# Substitutions in an antibody Fv against a DUF1353 domain-containing protein

The target is a DUF1353 domain-containing protein: MARILTKLINVDIDYAYSQIHEPFVVQLDELKKAGLADTITIPAGFVHDYESVPLFKGTSKTGGVVHDYLCRADSVPLVTKKLAADCYFEVMESSDQTKATGKLQLARFWLRRWAKYVVVVVAPGYFHKHKVLATYEEMAG

The starting heavy chain (HC) and light chain (LC), each numbered sequentially: VH: EVQLVQSGAEVKKPGSSVKVSCKASGYTFTKSWMHWVRQAPGQGLEWIGEILTSKGVTKYNQKFKDRATLTVDKSTSTAYMELSSLRSEDTAVYYCARDFLFYYQSGLSVWGQGTLVTVSS VL: DIQMTQSPSSVSASVGDRVTITCKASQSIQYNLAWYQQKPGKSPKLLIYKGGILASGVPSRFSDSGSGTDFTLTISSLQPEDFATYFCQQSFDYPLTFGGGTKVEIK

Here is the predicted structure of the unmutated complex.
């Protein structure tokens, strides 16, 4: 179960992008299971687009931020595409369990969570092409 | 060729304002952050603030938030920094510097030539 | 604000020497540190992006190491063109802050 250790202070800068204004700290069991440091700290100034999946955009702001960060070539720790997706699933699961009010909503959240997970695992996402450390000049061009 | 060309040196009296321009060329102006940094004579670098060139979103060093104003003119690819209520300790070289849109790349990759602002009675 | 403390304030070295410059943050900034070179009368020039990535055209004799609070810039074999003042800069939290600088001089 993911643990959110600081408040997500997020400001929209564009209809497509947001920027976090304070460092955001999350503890993730999936990182620990993978033998990595289990806590990530996303620095202030980080720009993200929440979730890349149009039908589900904005349904998990925290999950989207975590996934976007872990997909970067400079994330700490560096993770695989699969592990970034597993962390995304973990964050969504933690949030969904606190929000559900009954068994039907739990089932709908479970289906939605798996649909999002499958999309980020299998999609030829632009971020996953940049997991290799590319130069900043290459990314700007 | 990527370039940032700043306006010329200025001499100002205490209590007045200065507006420094920074004209960008050789890259897509609206896909970047423009930062402003100053350097007092013989001293280090001090960050003033940043502006998103597409939308004008700003973040200021709290030290300057009541006196500094960052703006952009997208039609001329020009960023501006205005500093009001000038004091003698504001005498410095003022730089504009570009950062890429995504902040995790953090590094001011291109700098203007600097603008000396001298505040004296 | 996160304070960045550089040491030494100056260093004298010979061409070919290994030069190390340290930068200490007042709190953990993880890897969020960049390095700049500034020659007299010139604007700063980015040497190393955060994460240890050399800027375009920067020779491989420049490298950095460290994370958390303690960082070093290393020039493995000092060249005559490396006379300059070097600054670190953190990008972990606002406001962005710079170290006080380290002047590298040749004996």
């Amino acid at each position: 179960m993911a643990r959110i250790l600081t408040k997500l202070i997020n400001v929209d800068i564009d209809y497509a992008y947001s920027q976090i204004h304070e460092p955001f700290v999350v503890q993730l069991d999936e990182l620990k299971k993978a033998g990595l440091a289990d806590t990530i700290t996303i620095p202030a100034g980080f720009v993200h687009d929440y979730e890349s999946v149009p039908l589900f955009k904005g349904t998990s702001k925290t999950g989207g931020v975590v996934h976007d960060y872990l997909c970067r070539a400079d994330s700490v720790p560096l993770v695989t595409k699969k592990l970034a997706a597993d962390c995304y699933f973990e964050v969504m699961e933690s949030s969904d369990q606190t929000k559900a009010t009954g068994k039907l909503q739990l089932a709908r959240f479970w289906l939605r969570r798996w649909a999002k997970y499958v999309v980020v695992v299998v999609a030829p996402g632009y971020f996953h092409k940049h997991k290799v450390l590319a130069t900043y000049e290459e990314m700007a061009g | 060729e990527v370039q940032l060309v700043q306006s010329g040196a200025e001499v100002k009296k205490p209590g007045s304002s200065v507006k420094v321009s920074c004209k960008a060329s050789g890259y897509t102006f609206t896909k970047s952050w423009m930062h402003w940094v100053r350097q007092a004579p013989g001293q280090g670098l001090e960050w003033i603030g940043e502006i998103l060139t597409s939308k004008g979103v700003t973040k200021y060093n709290q030290k300057f938030k009541d006196r500094a104003t960052l703006t952009v003119d997208k039609s001329t690819s020009t960023a501006y920094m205005e500093l009001s209520s000038l004091r003698s300790e504001d005498t410095a070289v003022y730089y504009c510097a570009r950062d890429f849109l995504f902040y995790y790349q953090s590094g001011l990759s291109v700098w203007g030539q600097g603008t000396l602002v001298t505040v004296s009675s | 604000d996160i304070q960045m403390t550089q040491s030494p304030s100056s260093v004298s070295a010979s061409v070919g020497d290994r030069v190390t410059i340290t930068c200490k943050a007042s709190q953990s900034i993880q890897y969020n540190l960049a390095w700049y070179q500034q020659k007299p009368g010139k604007s700063p020039k980015l040497l190393i992006y955060k994460g240890g990535i050399l800027a375009s055209g920067v020779p491989s004799r420049f490298s950095d190491s460290g994370s958390g609070t303690d960082f070093t810039l290393t020039i493995s074999s000092l060249q005559p063109e490396d006379f300059a003042t070097y600054f670190c800069q953190q990008s972990f939290d606002y406001p962005l802050t710079f170290g006080g600088g380290t002047k590298v001089e040749i004996k």

Every structure here is predicted, and every effect is computed from the modelled interface rather than measured.

## HC D99M and L101N

The starting antibody has no reliable pose, so HC Asp99 and Leu101 have no assignable contacts. What is the expected effect of these CDR-H3 substitutions on binding?

They are expected to enhance it greatly, and this variant becomes the parent sequence. HC Met99 makes no consistent target contact, and Asn101 only grazes target Leu133 and Thr135. Such contacts do not explain the gain, which may come from a changed loop shape.

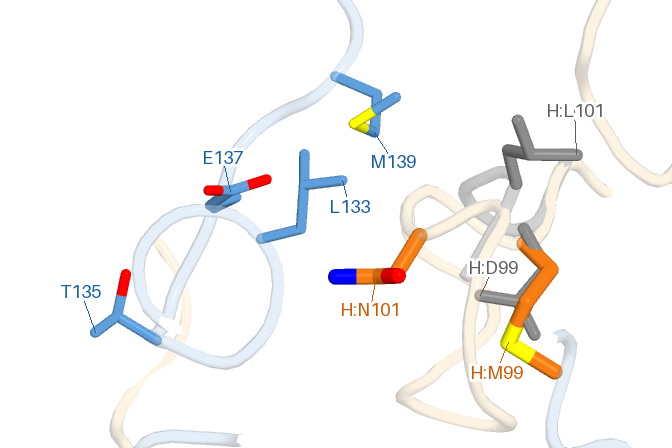
HC D99M and L101N with target Leu133 and Thr135, showing old side chains in gray, new ones in orange and target residues in blue. The close-ups each come from a single predicted structure, whose polar contacts are dashed; only those that persist from model to model count as bonds in the text.

## HC K31N and Y104D, LC Y31W

HC Lys31 brushes target Tyr17, HC Tyr104 rests against target Arg72, and LC Tyr31 hydrogen-bonds to the backbone of target Asp74. True or false: this variant and the parent sequence are predicted to bind about equally?

False; predicted binding is far worse, with no dependable pose. An aspartate at HC 104 removes an aromatic surface and may repel target Asp74, though any of the three substitutions could be responsible.

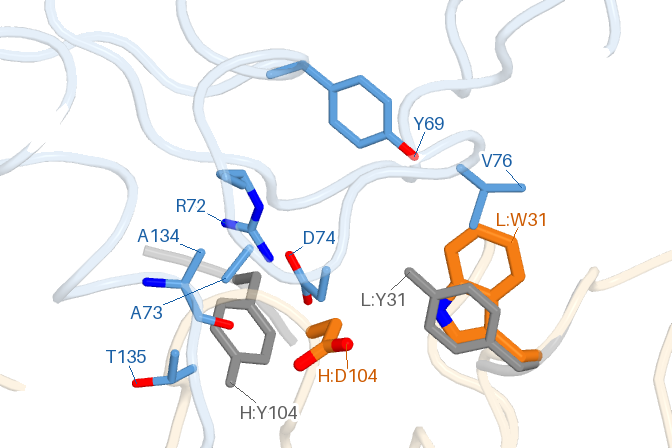
HC Y104D and LC Y31W with target Arg72, Asp74 and Val76.

## HC K59R

HC Lys59, in CDR-H2, lies against target His21. With arginine here, would you expect a stronger or weaker binder?

Neither; predicted binding is comparable, and lysine stays. The arginine keeps the packing and hydrogen-bonds to the side chain and backbone of target His21. However, LC Tyr94 loses its contact with that histidine, so gains and losses may cancel.

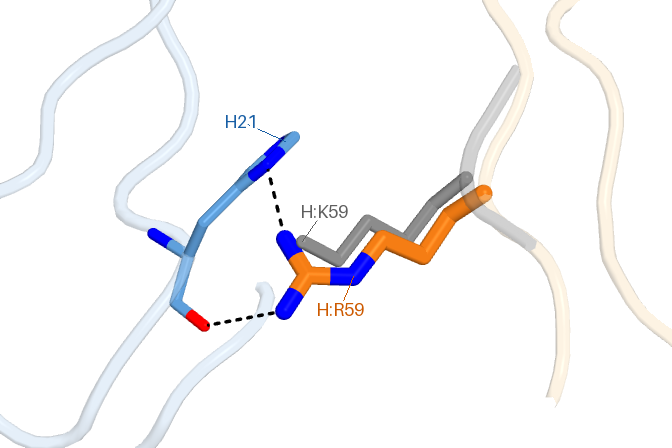
HC K59R with target His21.

## HC V57T and F100G, LC Y94L

HC Val57 touches target Ile13, and HC Phe100 meets target Tyr136 and Glu137. LC Tyr94 hydrogen-bonds to target Gln19 and covers His21, Ala44 and Gly45. Does this variant improve on the parent sequence?

No, predicted binding declines sharply, and the antibody cannot be placed reliably. Two aromatic rings disappear, a hydrophobic contact becomes more polar, and glycine may loosen CDR-H3. Their separate costs are unknown.

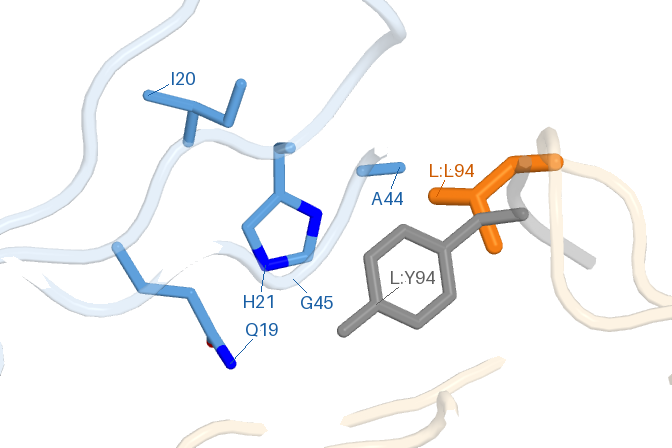
LC Y94L with target Gln19, His21, Ala44 and Gly45.

## LC S56V

LC Ser56, in CDR-L2, just reaches target Glu138. Should the valine variant be considered a downgrade?

No, it is predicted to be a lateral move, and it is not kept. Valine makes no lasting target contact, suggesting that this peripheral position contributes little.

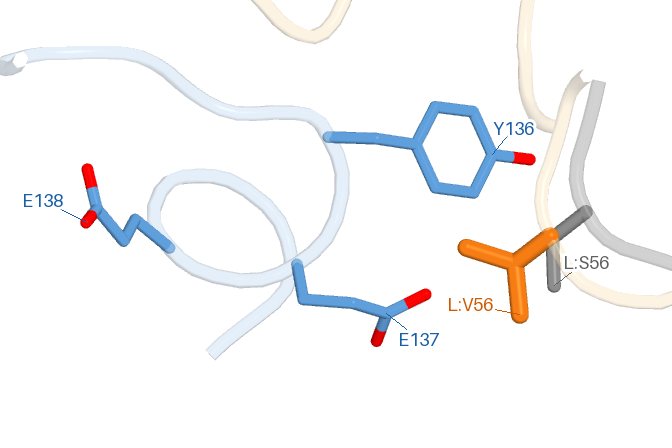
LC S56V with target Tyr136, Glu137 and Glu138.

## HC L52Y and LC Y94H

HC Leu52 sits against target Ile13, while LC Tyr94 engages target Gln19, His21, Ala44 and Gly45. Do these substitutions tend to improve or spoil predicted binding?

They seem to do neither, and the parent sequence stands. HC Tyr52 still touches target Ile13 and adds packing and a hydrogen bond with Asp14. The smaller LC His94 loses the bond to target Gln19 and only skims the other three residues. One substitution may offset the other.

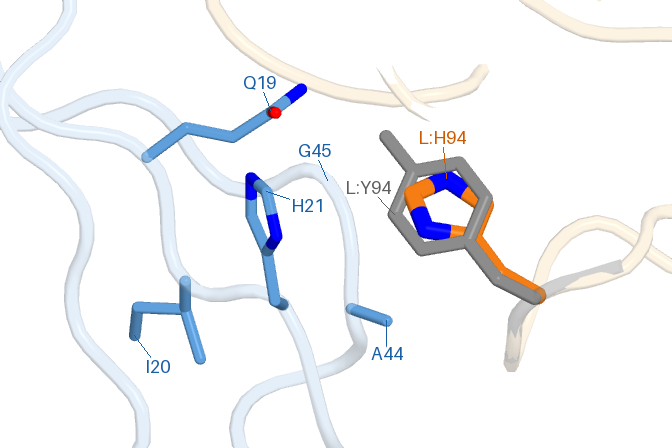
LC Y94H with target Gln19, His21, Ala44 and Gly45.

## LC A55E

LC Ala55, in CDR-L2, has no persistent target contact. What effect is glutamate expected to have on binding?

Essentially none is expected, so alanine remains. Glutamate also finds no partner on the target, probably explaining why its charge is tolerated. Elsewhere, HC Lys55 and Phe100 lose some packing without evident cost.

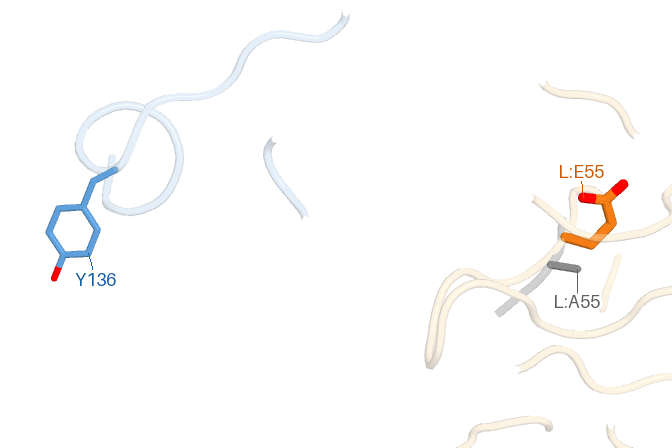
LC A55E with target Tyr136.

## HC F100L

HC Phe100, in CDR-H3, leans on target Tyr136 and Glu137. True or false: the leucine variant and the parent sequence are predicted to bind about equally?

False; the variant is predicted to bind better and becomes the parent sequence. Leucine only brushes target Ala134, Thr135 and Tyr136, but the pose shifts. HC Lys31 gains packing and a hydrogen bond with target Tyr17, and HC Ser32 meets target Tyr136, although LC Gln30 loses a hydrogen bond to the backbone of target Thr41. The smaller side chain may let CDR-H1 settle closer.

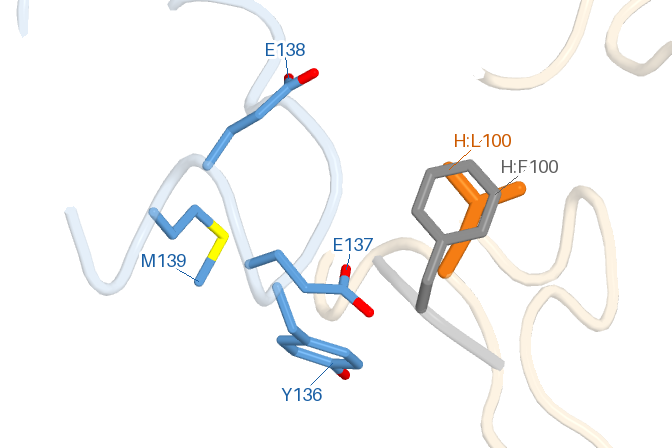
HC F100L with target Tyr136 and Glu137.

## HC Y104F and LC N32S

HC Tyr104 now nestles among target Pro43, Phe46, Arg72 and Asp74, hydrogen-bonding to the last two. LC Asn32 also touches target Pro43. Would you call this variant a stronger or weaker binder?

Neither; modelled binding is comparable, and neither substitution is kept. HC Phe104 retains the packing and adds target Tyr69, while LC Ser32 scarcely reaches target Pro43. The ring at HC 104 therefore seems to matter more than its hydroxyl.

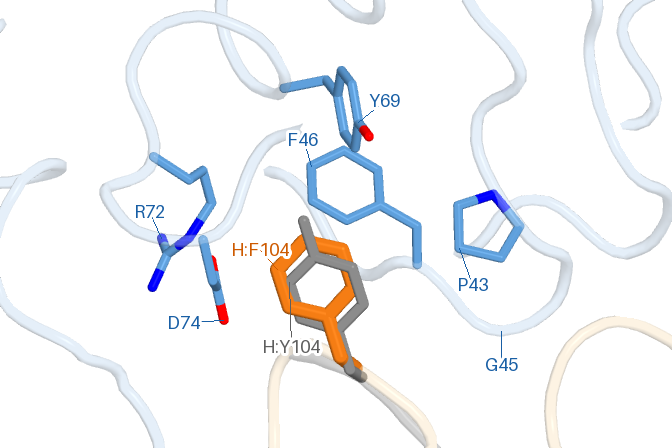
HC Y104F with target Pro43, Phe46, Tyr69, Arg72 and Asp74.

## HC E50F and F102W, LC K50H

HC Glu50 grazes target Gln19. HC Phe102 contacts target Ile13, Tyr17, Val47 and Tyr136, and its backbone hydrogen-bonds to the last. LC Lys50 forms a salt bridge with target Asp74. Is binding improved in this variant?

No, predicted binding falls steeply, leaving no trustworthy pose. The bulkier HC residues may crowd the interface, and a mostly neutral histidine is unlikely to preserve the salt bridge. No single cause is isolated.

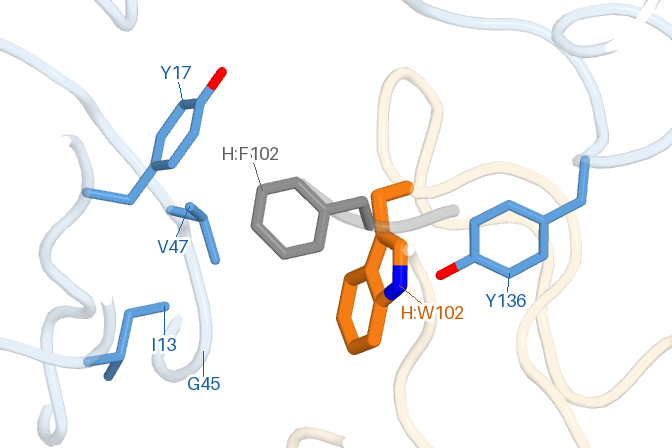
HC F102W with target Ile13, Tyr17, Val47 and Tyr136.

## LC Q30L, N32D and F92Y

LC Gln30 touches target Thr41, and LC Asn32 touches target Pro43. LC Phe92, in CDR-L3, lies across target Pro23, Thr41 and Pro43, with a backbone-to-backbone hydrogen bond to Ala44. Is this variant a downgrade from the parent sequence?

Yes, a large predicted downgrade, and its pose is uncertain. An added charge and hydroxyl may be hard to bury against this proline-rich surface, though the leucine could also contribute.

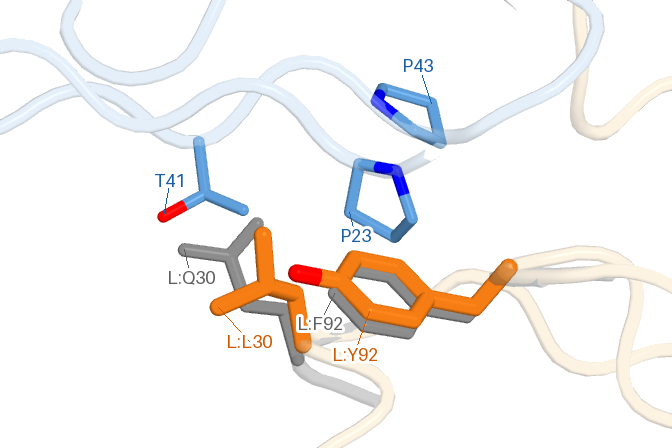
LC F92Y and Q30L with target Pro23, Thr41 and Pro43.

## HC R98N and LC F92Y

HC Arg98 rests on target Tyr136 and forms a salt bridge with Glu137. LC Phe92 covers target Pro23, Thr41 and Pro43. Does this pair tend to improve or spoil binding?

It is predicted to spoil it badly, and no reliable pose emerges. Asparagine cannot make the salt bridge. LC F92Y is shared with the previous variant, which casts suspicion on the hydroxyl without proving it responsible.

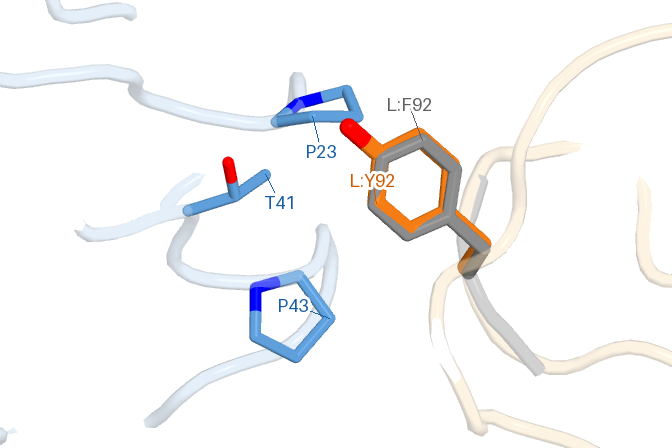
LC F92Y with target Pro23, Thr41 and Pro43.

## HC F102I and Y103R

HC Phe102 fits against target Ile13, Tyr17, Val47 and Tyr136. HC Tyr103 contacts target Tyr17, Val47 and Arg72, pairing backbones with Val47. What is the expected effect on binding?

The pair is expected to diminish it greatly, and new contacts cannot be assigned. Losing both rings probably strips packing from a largely hydrophobic patch, and the new arginine may be repelled by target Arg72.

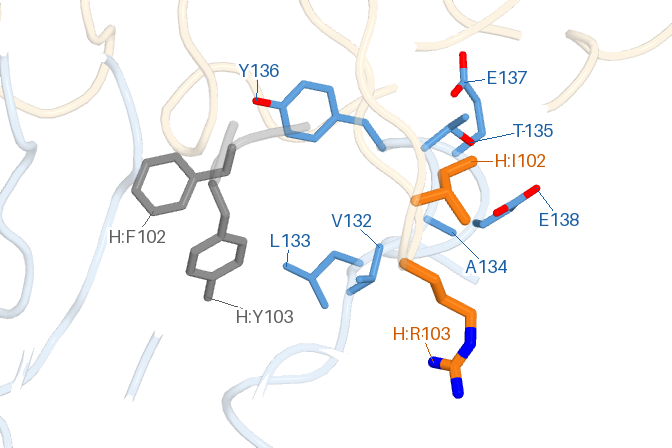
HC F102I and Y103R with target residues Val132 through Glu138.

## HC Q105P

HC Gln105, in CDR-H3, lies against target Gly45. True or false: the proline variant and the parent sequence are predicted to bind about equally?

True, and the parent sequence is unchanged. Proline keeps the contact with target Gly45, suggesting that the amide is dispensable and the loop tolerates a constrained backbone. HC Phe102 and Tyr103 lose their packing with target Tyr136 and Arg72, respectively.

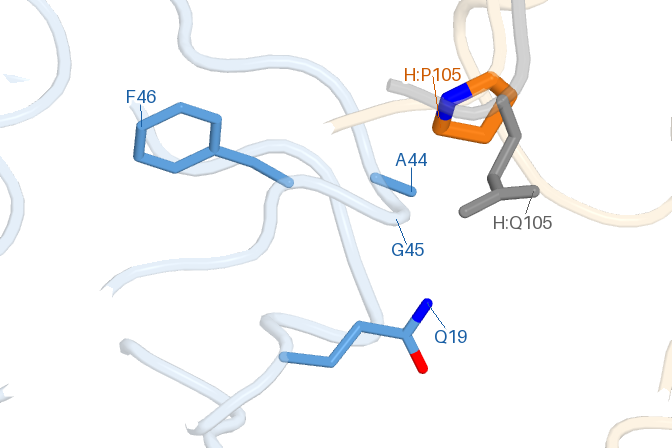
HC Q105P with target Ala44, Gly45 and Phe46.

## HC F29R, Q105P and S106Y

HC Phe29, in CDR-H1, and Ser106, in CDR-H3, make no consistent target contact, while HC Gln105 touches target Gly45. Would you expect a stronger or weaker binder?

Stronger, by prediction, and all three substitutions enter the parent sequence. HC Arg29 reaches target Ala140, HC Pro105 meets target Pro43 and Gly45, and HC Tyr106 hydrogen-bonds to target Arg72 and Asp74. Among other changes, HC Lys31 trades its hydrogen bond to target Tyr17 for a salt bridge with Asp14. Since Q105P alone is neutral, the gain probably depends on the arginine, the tyrosine or the combination.

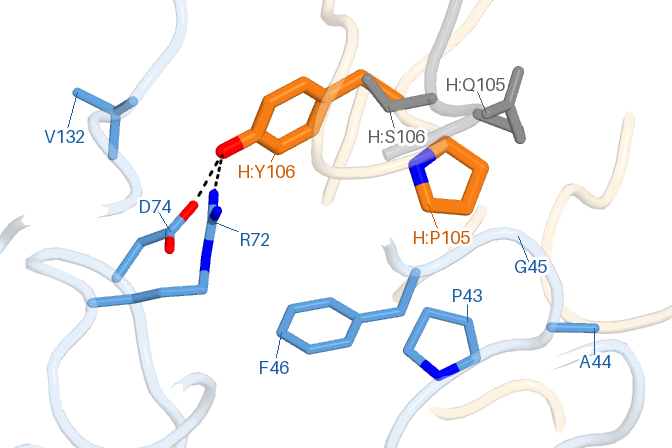
HC Q105P and S106Y with target Pro43, Gly45, Arg72 and Asp74.

## HC M99Q and LC F92W

HC Met99 only skims target Glu137, while LC Phe92 still covers target Pro23, Thr41 and Pro43 and bonds to the backbone of Ala44. Should this variant count as a downgrade?

Yes, a severe predicted downgrade with no dependable pose, so it is not kept. Tryptophan may be too large to preserve the backbone bond, or glutamine may disturb the shape of CDR-H3.

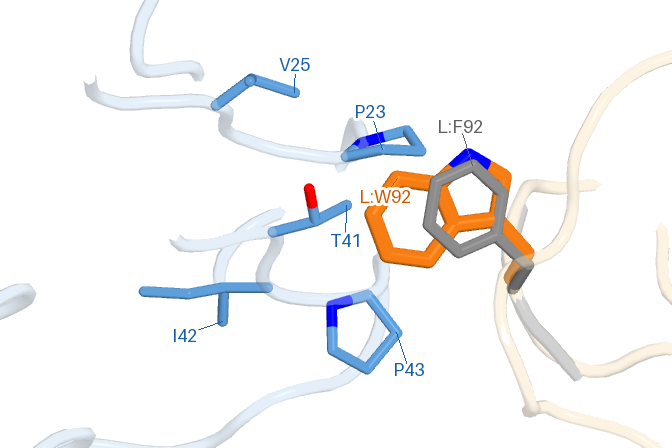
LC F92W with target Pro23, Thr41 and Pro43.

## What this target wants from a binder

The best design carries HC F29R, D99M, F100L, L101N, Q105P and S106Y. It has a confidently modelled interface and is predicted to bind far better than the starting antibody.

Its sequence: VH: EVQLVQSGAEVKKPGSSVKVSCKASGYTRTKSWMHWVRQAPGQGLEWIGEILTSKGVTKYNQKFKDRATLTVDKSTSTAYMELSSLRSEDTAVYYCARMLNFYYPYGLSVWGQGTLVTVSS VL: DIQMTQSPSSVSASVGDRVTITCKASQSIQYNLAWYQQKPGKSPKLLIYKGGILASGVPSRFSDSGSGTDFTLTISSLQPEDFATYFCQQSFDYPLTFGGGTKVEIK

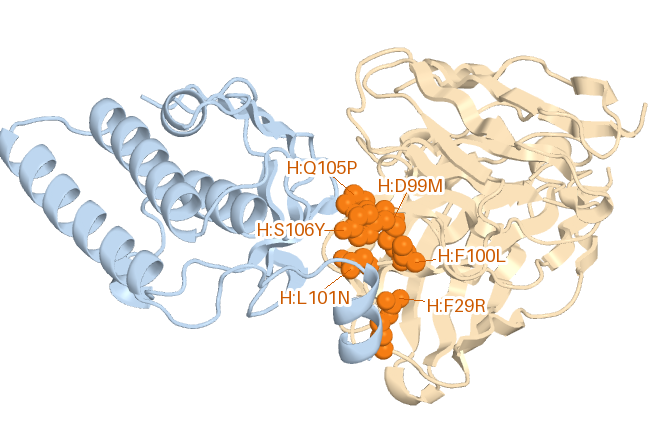
The whole final complex, with the target pale blue, the binder pale orange and side chains that differ from the start as orange spheres.

The predictions favor an aromatic CDR-H3. HC Phe102 and Tyr103 together cover target Ile13, Tyr17 and Val47, with a backbone bond to the valine. A ring at HC 104, tyrosine or phenylalanine, meets target Pro43, Phe46 and Arg72, and HC Tyr106 offers its hydroxyl to target Arg72 and Asp74. HC 100 is an exception, where leucine is favored over phenylalanine. Its neighbors Met99 and Asn101 help as a pair despite little contact.

Around this core, HC Trp33, Leu52 and Val57 supply hydrophobic surface for target Ile13. LC Phe92 covers target Pro23 and Pro43, and LC Tyr94 bonds to target Gln19. Positive side chains at HC 31, HC 98 and LC 50 pair with target Asp14, Glu137 and Asp74, respectively.

The predictions tolerate the single substitutions at HC 59, HC 105, LC 55 and LC 56. They disfavor variants that strip rings from HC 102 to 104, enlarge HC Phe102 or LC Phe92, put glycine at HC 100, or replace HC Arg98 or LC Lys50. Each of those warnings comes from combined substitutions, so the individual costs remain uncertain.